Tuning an antibody against a plasmid maintenance system killer protein

The surface this antibody covered on its target, a plasmid maintenance system killer protein, was mostly loop and strand. It offered exposed backbone, a few aromatic rings, and polar and positively charged side chains.

Target sequence: MTAYVIRYADRAARCKAALGTAQRASLEELEKRLSLNPFGAPAKSHRDNSWSATFEGGFIQYVVSNTHVVINVIDLVAA

Starting heavy and light variable domains: VH: EVQLVESGGGVVQPGGSLRLSCVASGFTFSDAEMNWVRQAPGKGLEWVAFVNNDGSRKYYAESVRGRFTISRDDSKNTVFLQMDSLRPEDTAIYYCAKQGYDDETDSYDYVLEHWGQGTLVTVSS VL: QSALTQPASVSGSPGQSITISCTGTSSNIGQYDYVSWYRQHPGEAPKAIIFDVSKRPSGISNRFSGSKFGNTASLTISGLQAEDEADYYCAAPAYGEKRLFGGGTKVTVL

This is the structural model for those sequences.
């Protein structure tokens, strides 16, 4: 079983860098779970085949490349 | 009104094959995620298979993996279940079910929000 | 074996409240809020009555309510009526995009 590499688009990366300590810790826990299975609960899929998943204080939107075993986070929204 | 109508059930011998169909109406089929769920006589519900909106993701219960294939044809508003190498324990009513969609978050939900009336598959022993 | 455990039967008198439990693990019910409940009258297809732990689909009576505490989800039927006599199943997503159902609970109205 190969873990997915998580990459952030520029804007999402800046949003991550601006997170508070508790929000960042929660997001990093989510990243660990998604790297093992980007398609399972608690994640939800969208009609355009993107995904979203929540962490404490926000959510991320991402797309998955099974060919390259990569999760591309395209948006991050914090409360 | 959402309607799901299953067909293709019948009596087959062990090792035989059947292809179930579920014709959908009352919603945009190409946007939907679809499931098959079965219920053996006098028993509970068992999820069987899932297919997402464009057919790129398909998942199966361990009990049917390698023997059953889910597919969809959006031009016919139909989801299929190809059942091969049938066993007596596959005897059940097979339901087609539409997965829910949450308009508020613009995402699919895990609920099976609409069900057909089922089609009976009997695998004689 | 189902990963979600329900009592085999629950009974109550008309007008009373009953509660059906659905116990999973910290990896499913304990981790997320995607529990759904289905009612099945004899000879009929199941019908969703609760989703996302506590939400009711359109057309479902507010006598049905859902909750979750730890690894256990609960369906409560208040103002019990004869028509509530049916089988009830809980469900939740599982690893690998699978769906788990509970074993079912037969509700009897005395």
């Amino acid at each position: 079983m190969t873990a997915y590499v998580i990459r952030y688009a520029d804007r999402a990366a800046r949003c991550k860098a601006a997170l508070g300590t508790a929000q960042r810790a929660s997001l990093e826990e989510l990243e660990k779970r998604l790297s093992l299975n980007p398609f399972g609960a608690p994640a939800k899929s969208h009609r355009d085949n993107s995904w979203s998943a929540t962490f404490e204080g926000g959510f991320i939107q991402y797309v998955v490349s099974n060919t390259h075993v990569v999760i591309n986070v395209i948006d991050l929204v914090a409360a | 009104e959402v309607q799901l109508v299953e067909s293709g059930g019948g009596v087959v011998q062990p090792g035989g094959s059947l292809r179930l169909s579920c014709v959908a109406s009352g919603f945009t089929f190409s946007d939907a995620e679809m499931n098959w769920v079965r219920q053996a006589p006098g028993k509970g519900l068992e999820w069987v298979a899932f297919v997402n909106n464009d057919g790129s993701r398909k998942y199966y219960a361990e009990s049917v993996r390698g023997r059953f294939t889910i597919s969809r044809d959006d031009s016919k508003n139909t989801v299929f279940l190809q059942m091969d190498s049938l066993r007596p324990e596959d005897t059940a009513i097979y339901y087609c079910a539409k997965q829910g969609y949450d308009d508020e978050t613009d995402s699919y939900d895990y609920v099976l929000e609409h069900w057909g009336q089922g089609t009976l598959v009997t695998v004689s022993s | 074996q189902s990963a979600l455990t329900q009592p085999a039967s629950v009974s109550g008198s008309p007008g009373q409240s009953i509660t059906i439990s659905c116990t999973g693990t910290s990896s499913n019910i304990g981790q997320y809020d995607y529990v759904s409940w289905y009612r099945q009258h004899p000879g009929e297809a199941p019908k969703a009555i609760i989703f996302d732990v506590s939400k009711r689909p359109s057309g479902i009576s507010n006598r049905f309510s859902g909750s979750k505490f730890g690894n256990t989800a609960s369906l409560t039927i208040s103002g019990l009526q004869a028509e509530d006599e049916a089988d009830y199943y809980c469900a939740a997503p599982a690893y690998g995009e699978k769906r788990l159902f509970g074993g079912g609970t037969k509700v009897t109205v005395l």

Complexes of target and binder were modeled, so every structure and binding outcome here is a prediction, not a measurement. H: and L: mark the antibody's heavy and light chains, numbered sequentially along each, and unprefixed residues belong to the target. Each variant was built on the best design so far and compared with it.

The first variant, H:S107I with L:Y34K, was far less likely to bind, by the model. H:Ser107 had rested against Lys44 and His46, while L:Tyr34 covered Ala41, Pro42 and Lys44 and hydrogen-bonded to the Pro42 backbone. No reliable complex emerged, perhaps because a lysine would lose that ring packing and bring positive charge near Lys44.

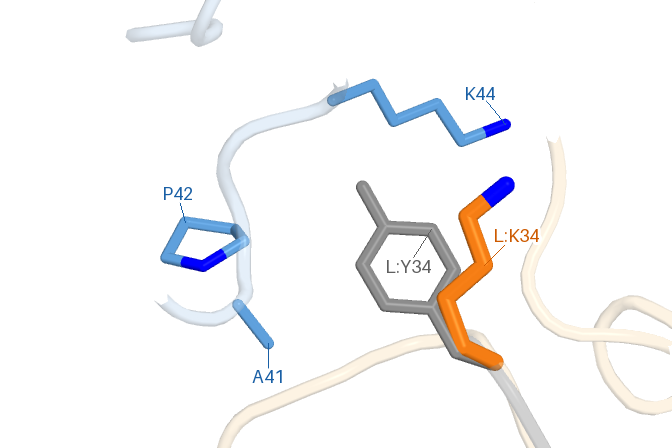
L:Y34K overlaid on the earlier pose beside Ala41, Pro42 and Lys44, with the old side chain gray, the new one orange and target residues blue. Throughout, dashed lines are the polar contacts of just the one model drawn; the text goes by what most predictions agree on, which may be fewer bonds.

H:D109E and H:Y110T together lowered the predicted likelihood of binding. H:Asp109 had only grazed Lys44, but H:Tyr110 had lain against Ala41 and hydrogen-bonded to the backbone of Ala41 and Ala43. Neither replacement held a contact, and threonine was probably too short to reach.

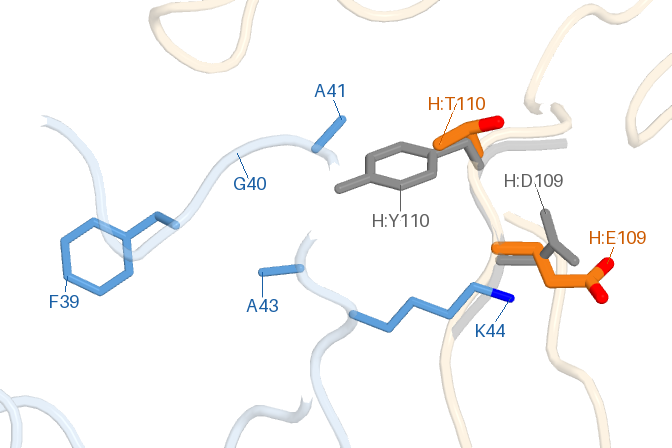
H:Y110T and H:D109E near Ala41, Ala43 and Lys44.

With H:R57L and L:Y32F, modeled binding became much less likely. H:Arg57, in the second heavy-chain loop, had leaned on Phe39 and Trp51 and hydrogen-bonded to Ser45, and L:Tyr32 had touched Ala41. The variant found no convincing placement. Leucine lacks arginine's reach and polar tip, though the lost tyrosine hydroxyl may also have mattered.

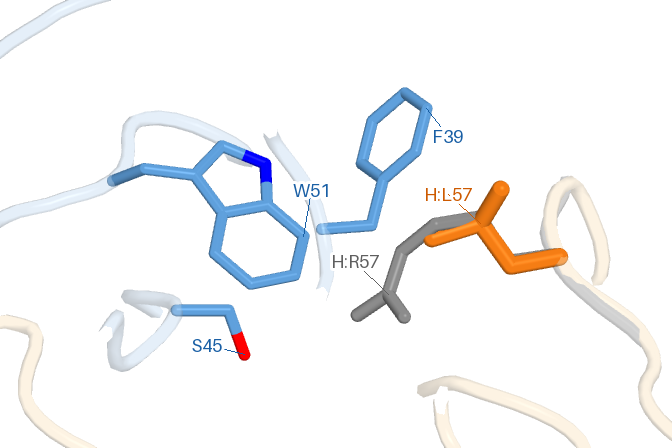
H:R57L overlaid on the earlier pose near Phe39, Ser45 and Trp51.

Pairing H:Y108N with L:Y95F left the antibody far less likely to bind in the model. H:Tyr108, in the third heavy-chain loop, had bonded backbone to backbone with Ser45 and nestled against Ser45, His46 and Arg47. L:Tyr95 merely brushed Met1 and Asn37. The binding position became uncertain, plausibly because asparagine could not replace the ring's broad surface.

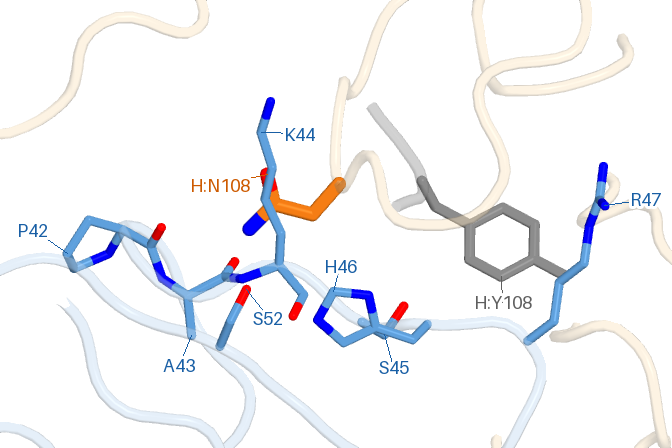
H:Y108N overlaid on the earlier pose beside Ser45, His46 and Arg47.

H:S56H plus H:Y101L sharply reduced the predicted chance of binding. H:Ser56 had no lasting contact, whereas H:Tyr101 had lain against Arg47. No dependable complex formed. Arginine's flat, charged end pairs well with aromatic rings, which leucine cannot imitate, although the larger histidine might have interfered too.

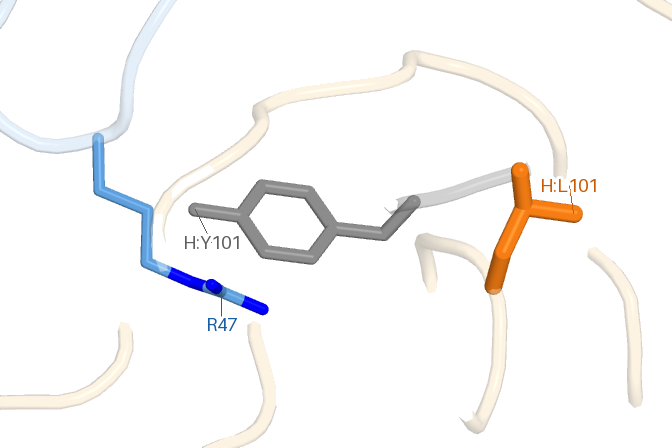
H:Y101L beside Arg47.

H:E33Y with H:Y101F made a variant far more likely to bind, by the model, and both mutations were kept. H:Tyr33 hydrogen-bonded to Ser45 as the glutamate had, and H:Phe101 still met Arg47, suggesting that the ring there needed no hydroxyl. These unchanged contacts did not explain the gain or show which mutation supplied it.

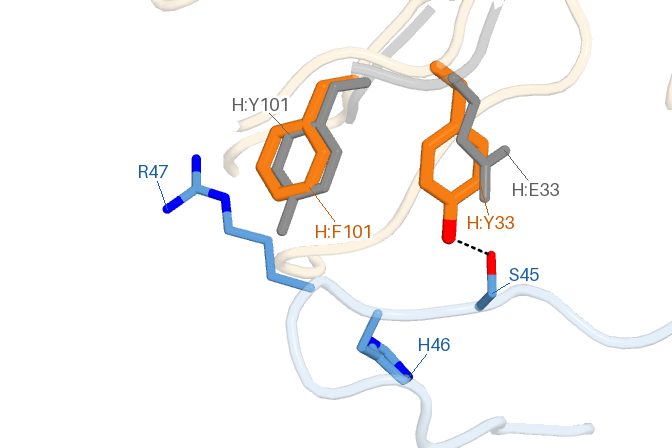
H:E33Y and H:Y101F near Ser45, His46 and Arg47.

Next came H:Y33L and H:Y108E, which made predicted binding much less likely. Leucine could not repeat H:Tyr33's hydrogen bond to Ser45, and glutamate removed the ring lying against His46 and Arg47. The model could not place the antibody reliably, so a charge complementary to Arg47 was apparently not enough to offset these changes.

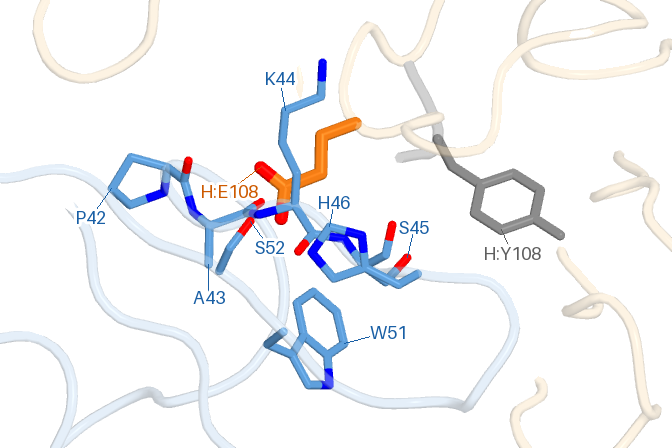
H:Y108E overlaid on the earlier pose near Lys44, Ser45 and His46.

L:Y95K and L:R99N, both in the third light-chain loop, raised the modeled likelihood of binding and were carried forward. L:Tyr95 had by then settled against Asn37, which the lysine only skimmed, and neither residue at L:99 engaged the target. Elsewhere, H:Asn53 gained a hydrogen bond to Asn49, so the benefit may have been indirect.

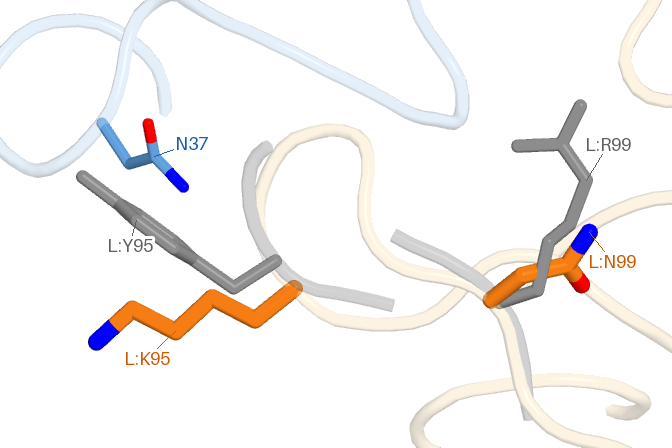
L:Y95K and L:R99N, shown with Asn37.

The model judged H:R57I with H:Y108L far less likely to bind. H:Arg57 had been covering Phe39 and Trp51 while now hydrogen-bonding to Asn49, and H:Tyr108 still lay along His46 and Arg47. With no trustworthy complex, the likely lesson was that branched hydrocarbon could not stand in for the arginine, the ring, or both.

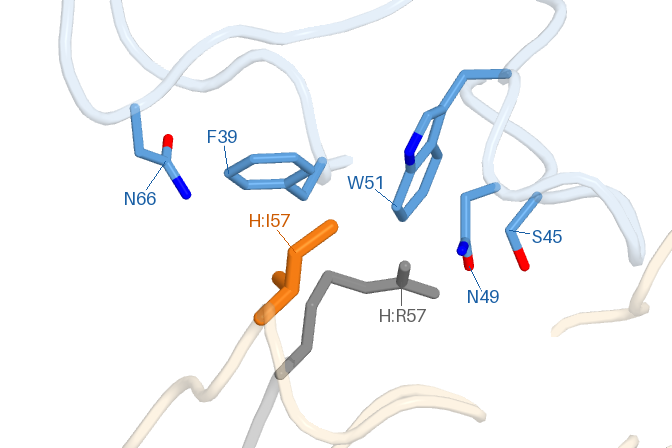
H:R57I near Phe39, Asn49 and Trp51.

H:Y59F and H:Y108W brought a steep fall in the predicted chance of binding. H:Phe59 sat more firmly against Phe39 than the tyrosine had, and H:Tyr33 gained contacts with Ser45 and Asn49. H:Trp108 kept the Ser45 backbone bond and His46 contact but lost Arg47, whose salt bridge to H:Asp106 also vanished. The larger ring may have unsettled that arginine.

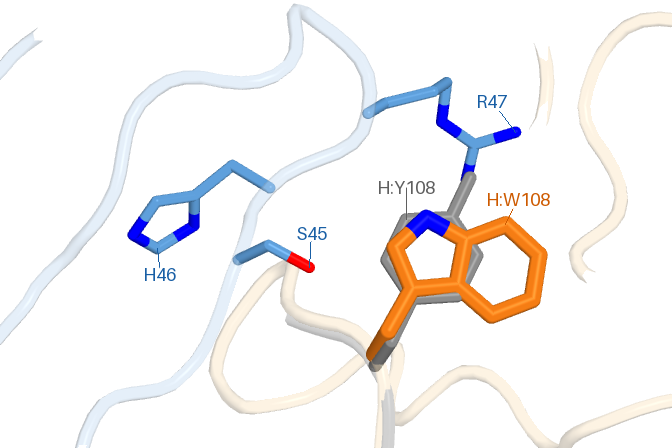
H:Y108W beside Ser45, His46 and Arg47.

A variant carrying H:D54Q and L:G96Y was less likely to bind, by the model. H:Gln54 preserved the aspartate's hydrogen bond to Asn49, and L:Tyr96 pressed against Asn37 and Phe39, which glycine had hardly reached. However, H:Asn53 lost its bond to Asn49, hinting that the added bulk disturbed the polar fit.

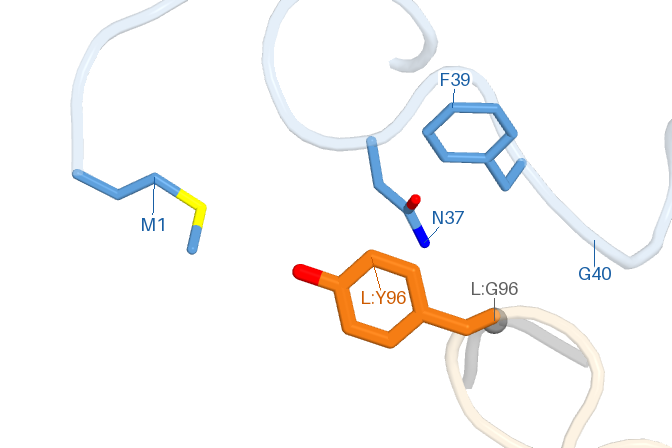
L:G96Y near Asn37, Phe39 and Gly40.

After H:Y33H and H:Y108T, the predicted odds of binding were much lower. The two tyrosines had engaged Ser45, His46 and Arg47, and their replacements yielded no settled complex. Histidine can hydrogen-bond but may have fallen short of Ser45, while threonine offered little packing surface.

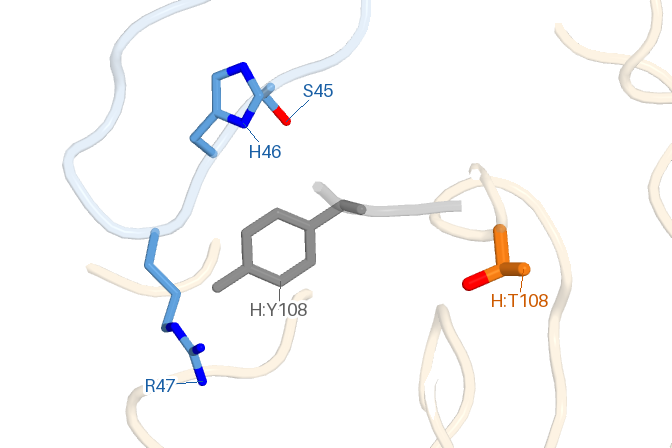
H:Y108T overlaid on the earlier pose beside Ser45, His46 and Arg47.

Combining H:N53M with H:D109T made binding far less likely in the model. Methionine touched Arg47 and Asn49 but gave up asparagine's hydrogen bonds to the Arg47 backbone and Asn49. Threonine lost the salt bridge H:Asp109 had developed with Lys44. The H:Asn52 bond to Asn49 and H:Asp106 bridge to Arg47 also disappeared, and extra H:Tyr108 contact with Ser45 apparently could not compensate.

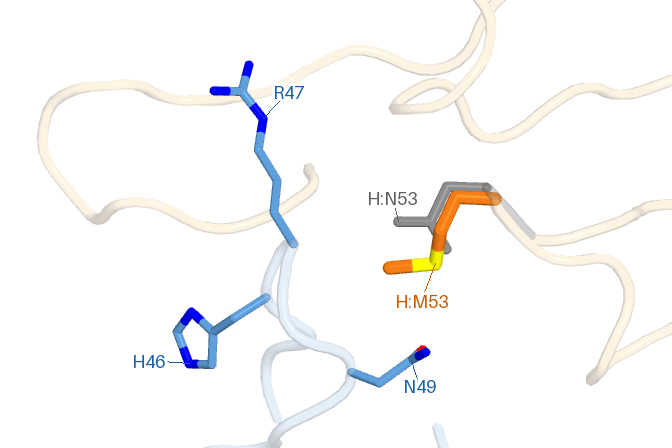
H:N53M near His46, Arg47 and Asn49.

For H:N53Q with H:Y110F, the modeled likelihood of binding dropped steeply. Glutamine kept the bonds to Arg47 and Asn49, but phenylalanine lost all of tyrosine's contacts with Ala41, Ala43 and Lys44, suggesting that the hydroxyl had anchored the ring. H:Asn52 also let go of Asn49, H:Arg57 of Phe39, and H:Asp109 of Lys44.

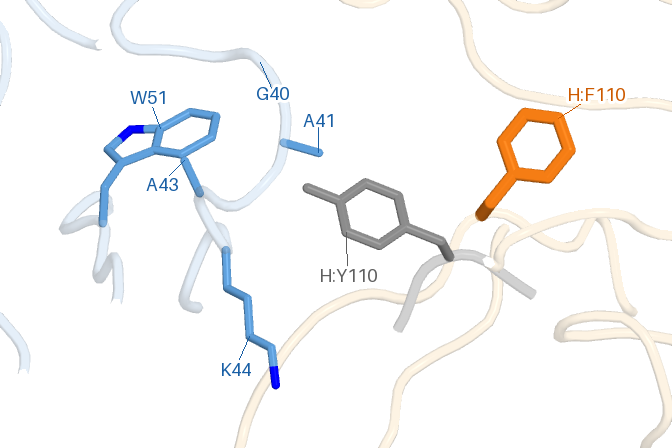
H:Y110F near Ala41, Ala43 and Lys44.

H:Y33W alongside H:D54S was predicted to be much less likely to bind. Tryptophan leaned on Ser45 without tyrosine's hydrogen bond, and serine scarcely reached Asn49, which aspartate had bonded. H:Tyr108 gained contact with Ser45, but packing seemed a poor trade for those polar links.

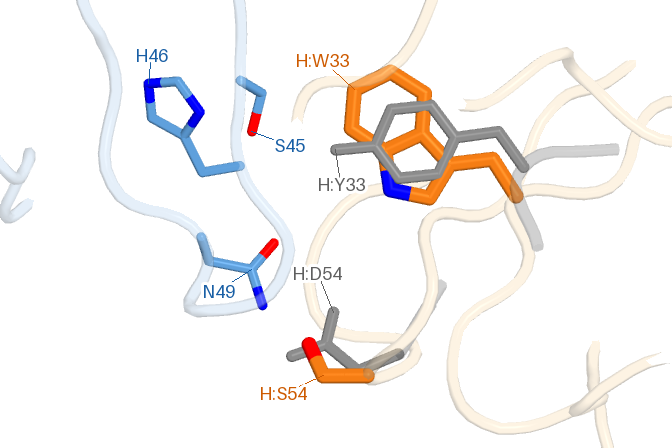
H:Y33W and H:D54S near Ser45, His46 and Asn49.

H:D54S and H:D106A left the design far less likely to bind, by the model. H:Asp54 had bonded to Asn49, while H:Asp106 held His46 through its backbone and Arg47 through a salt bridge. No credible complex remained, possibly because removing both acids weakened attraction to this positively charged patch.

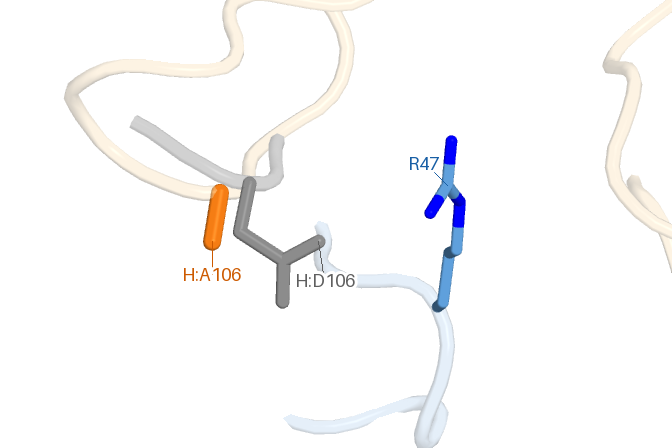
H:D106A beside Arg47.

The best design overall carried H:E33Y, H:Y101F, L:Y95K and L:R99N. By the model it was far more likely to bind than the starting antibody, and its interface was predicted with confidence.

Final sequences: VH: EVQLVESGGGVVQPGGSLRLSCVASGFTFSDAYMNWVRQAPGKGLEWVAFVNNDGSRKYYAESVRGRFTISRDDSKNTVFLQMDSLRPEDTAIYYCAKQGFDDETDSYDYVLEHWGQGTLVTVSS VL: QSALTQPASVSGSPGQSITISCTGTSSNIGQYDYVSWYRQHPGEAPKAIIFDVSKRPSGISNRFSGSKFGNTASLTISGLQAEDEADYYCAAPAKGEKNLFGGGTKVTVL

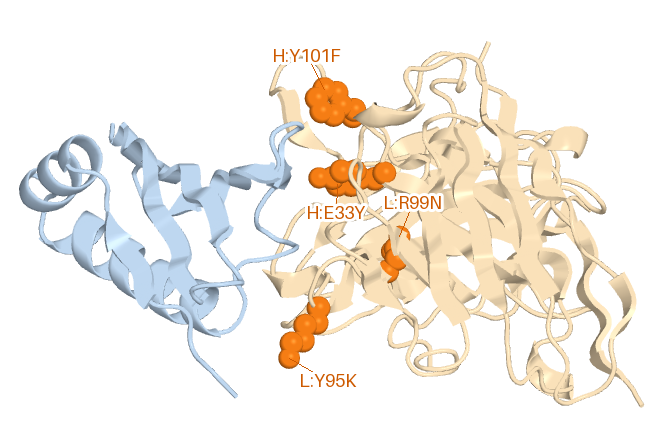
The final complex, with the target pale blue, the binder pale orange and side chains that differ from the start as orange spheres.

Because mutations came in pairs, individual preferences remain inferences. The predictions favored a binder that gripped the stretch from Ala41 to Trp51 with both rings and polar groups. Arg47 suited aromatic neighbors at H:101 and H:108 and aspartates at H:31 and H:106, while Lys44 paired with H:Asp109. Tyrosines at H:33, H:110 and L:34 supplied hydrogen bonds to Ser45 and the backbone from Ala41 to Ala43. Asn49 suited the compact polar cluster of H:Asn52, H:Asn53 and H:Asp54, joined by H:Arg57, which also covered Phe39 and Trp51.

The predictions argued against replacing H:Tyr108, even with tryptophan, removing the H:Tyr110 hydroxyl, stripping away the acids, or trading hydrogen bonds for hydrophobic bulk.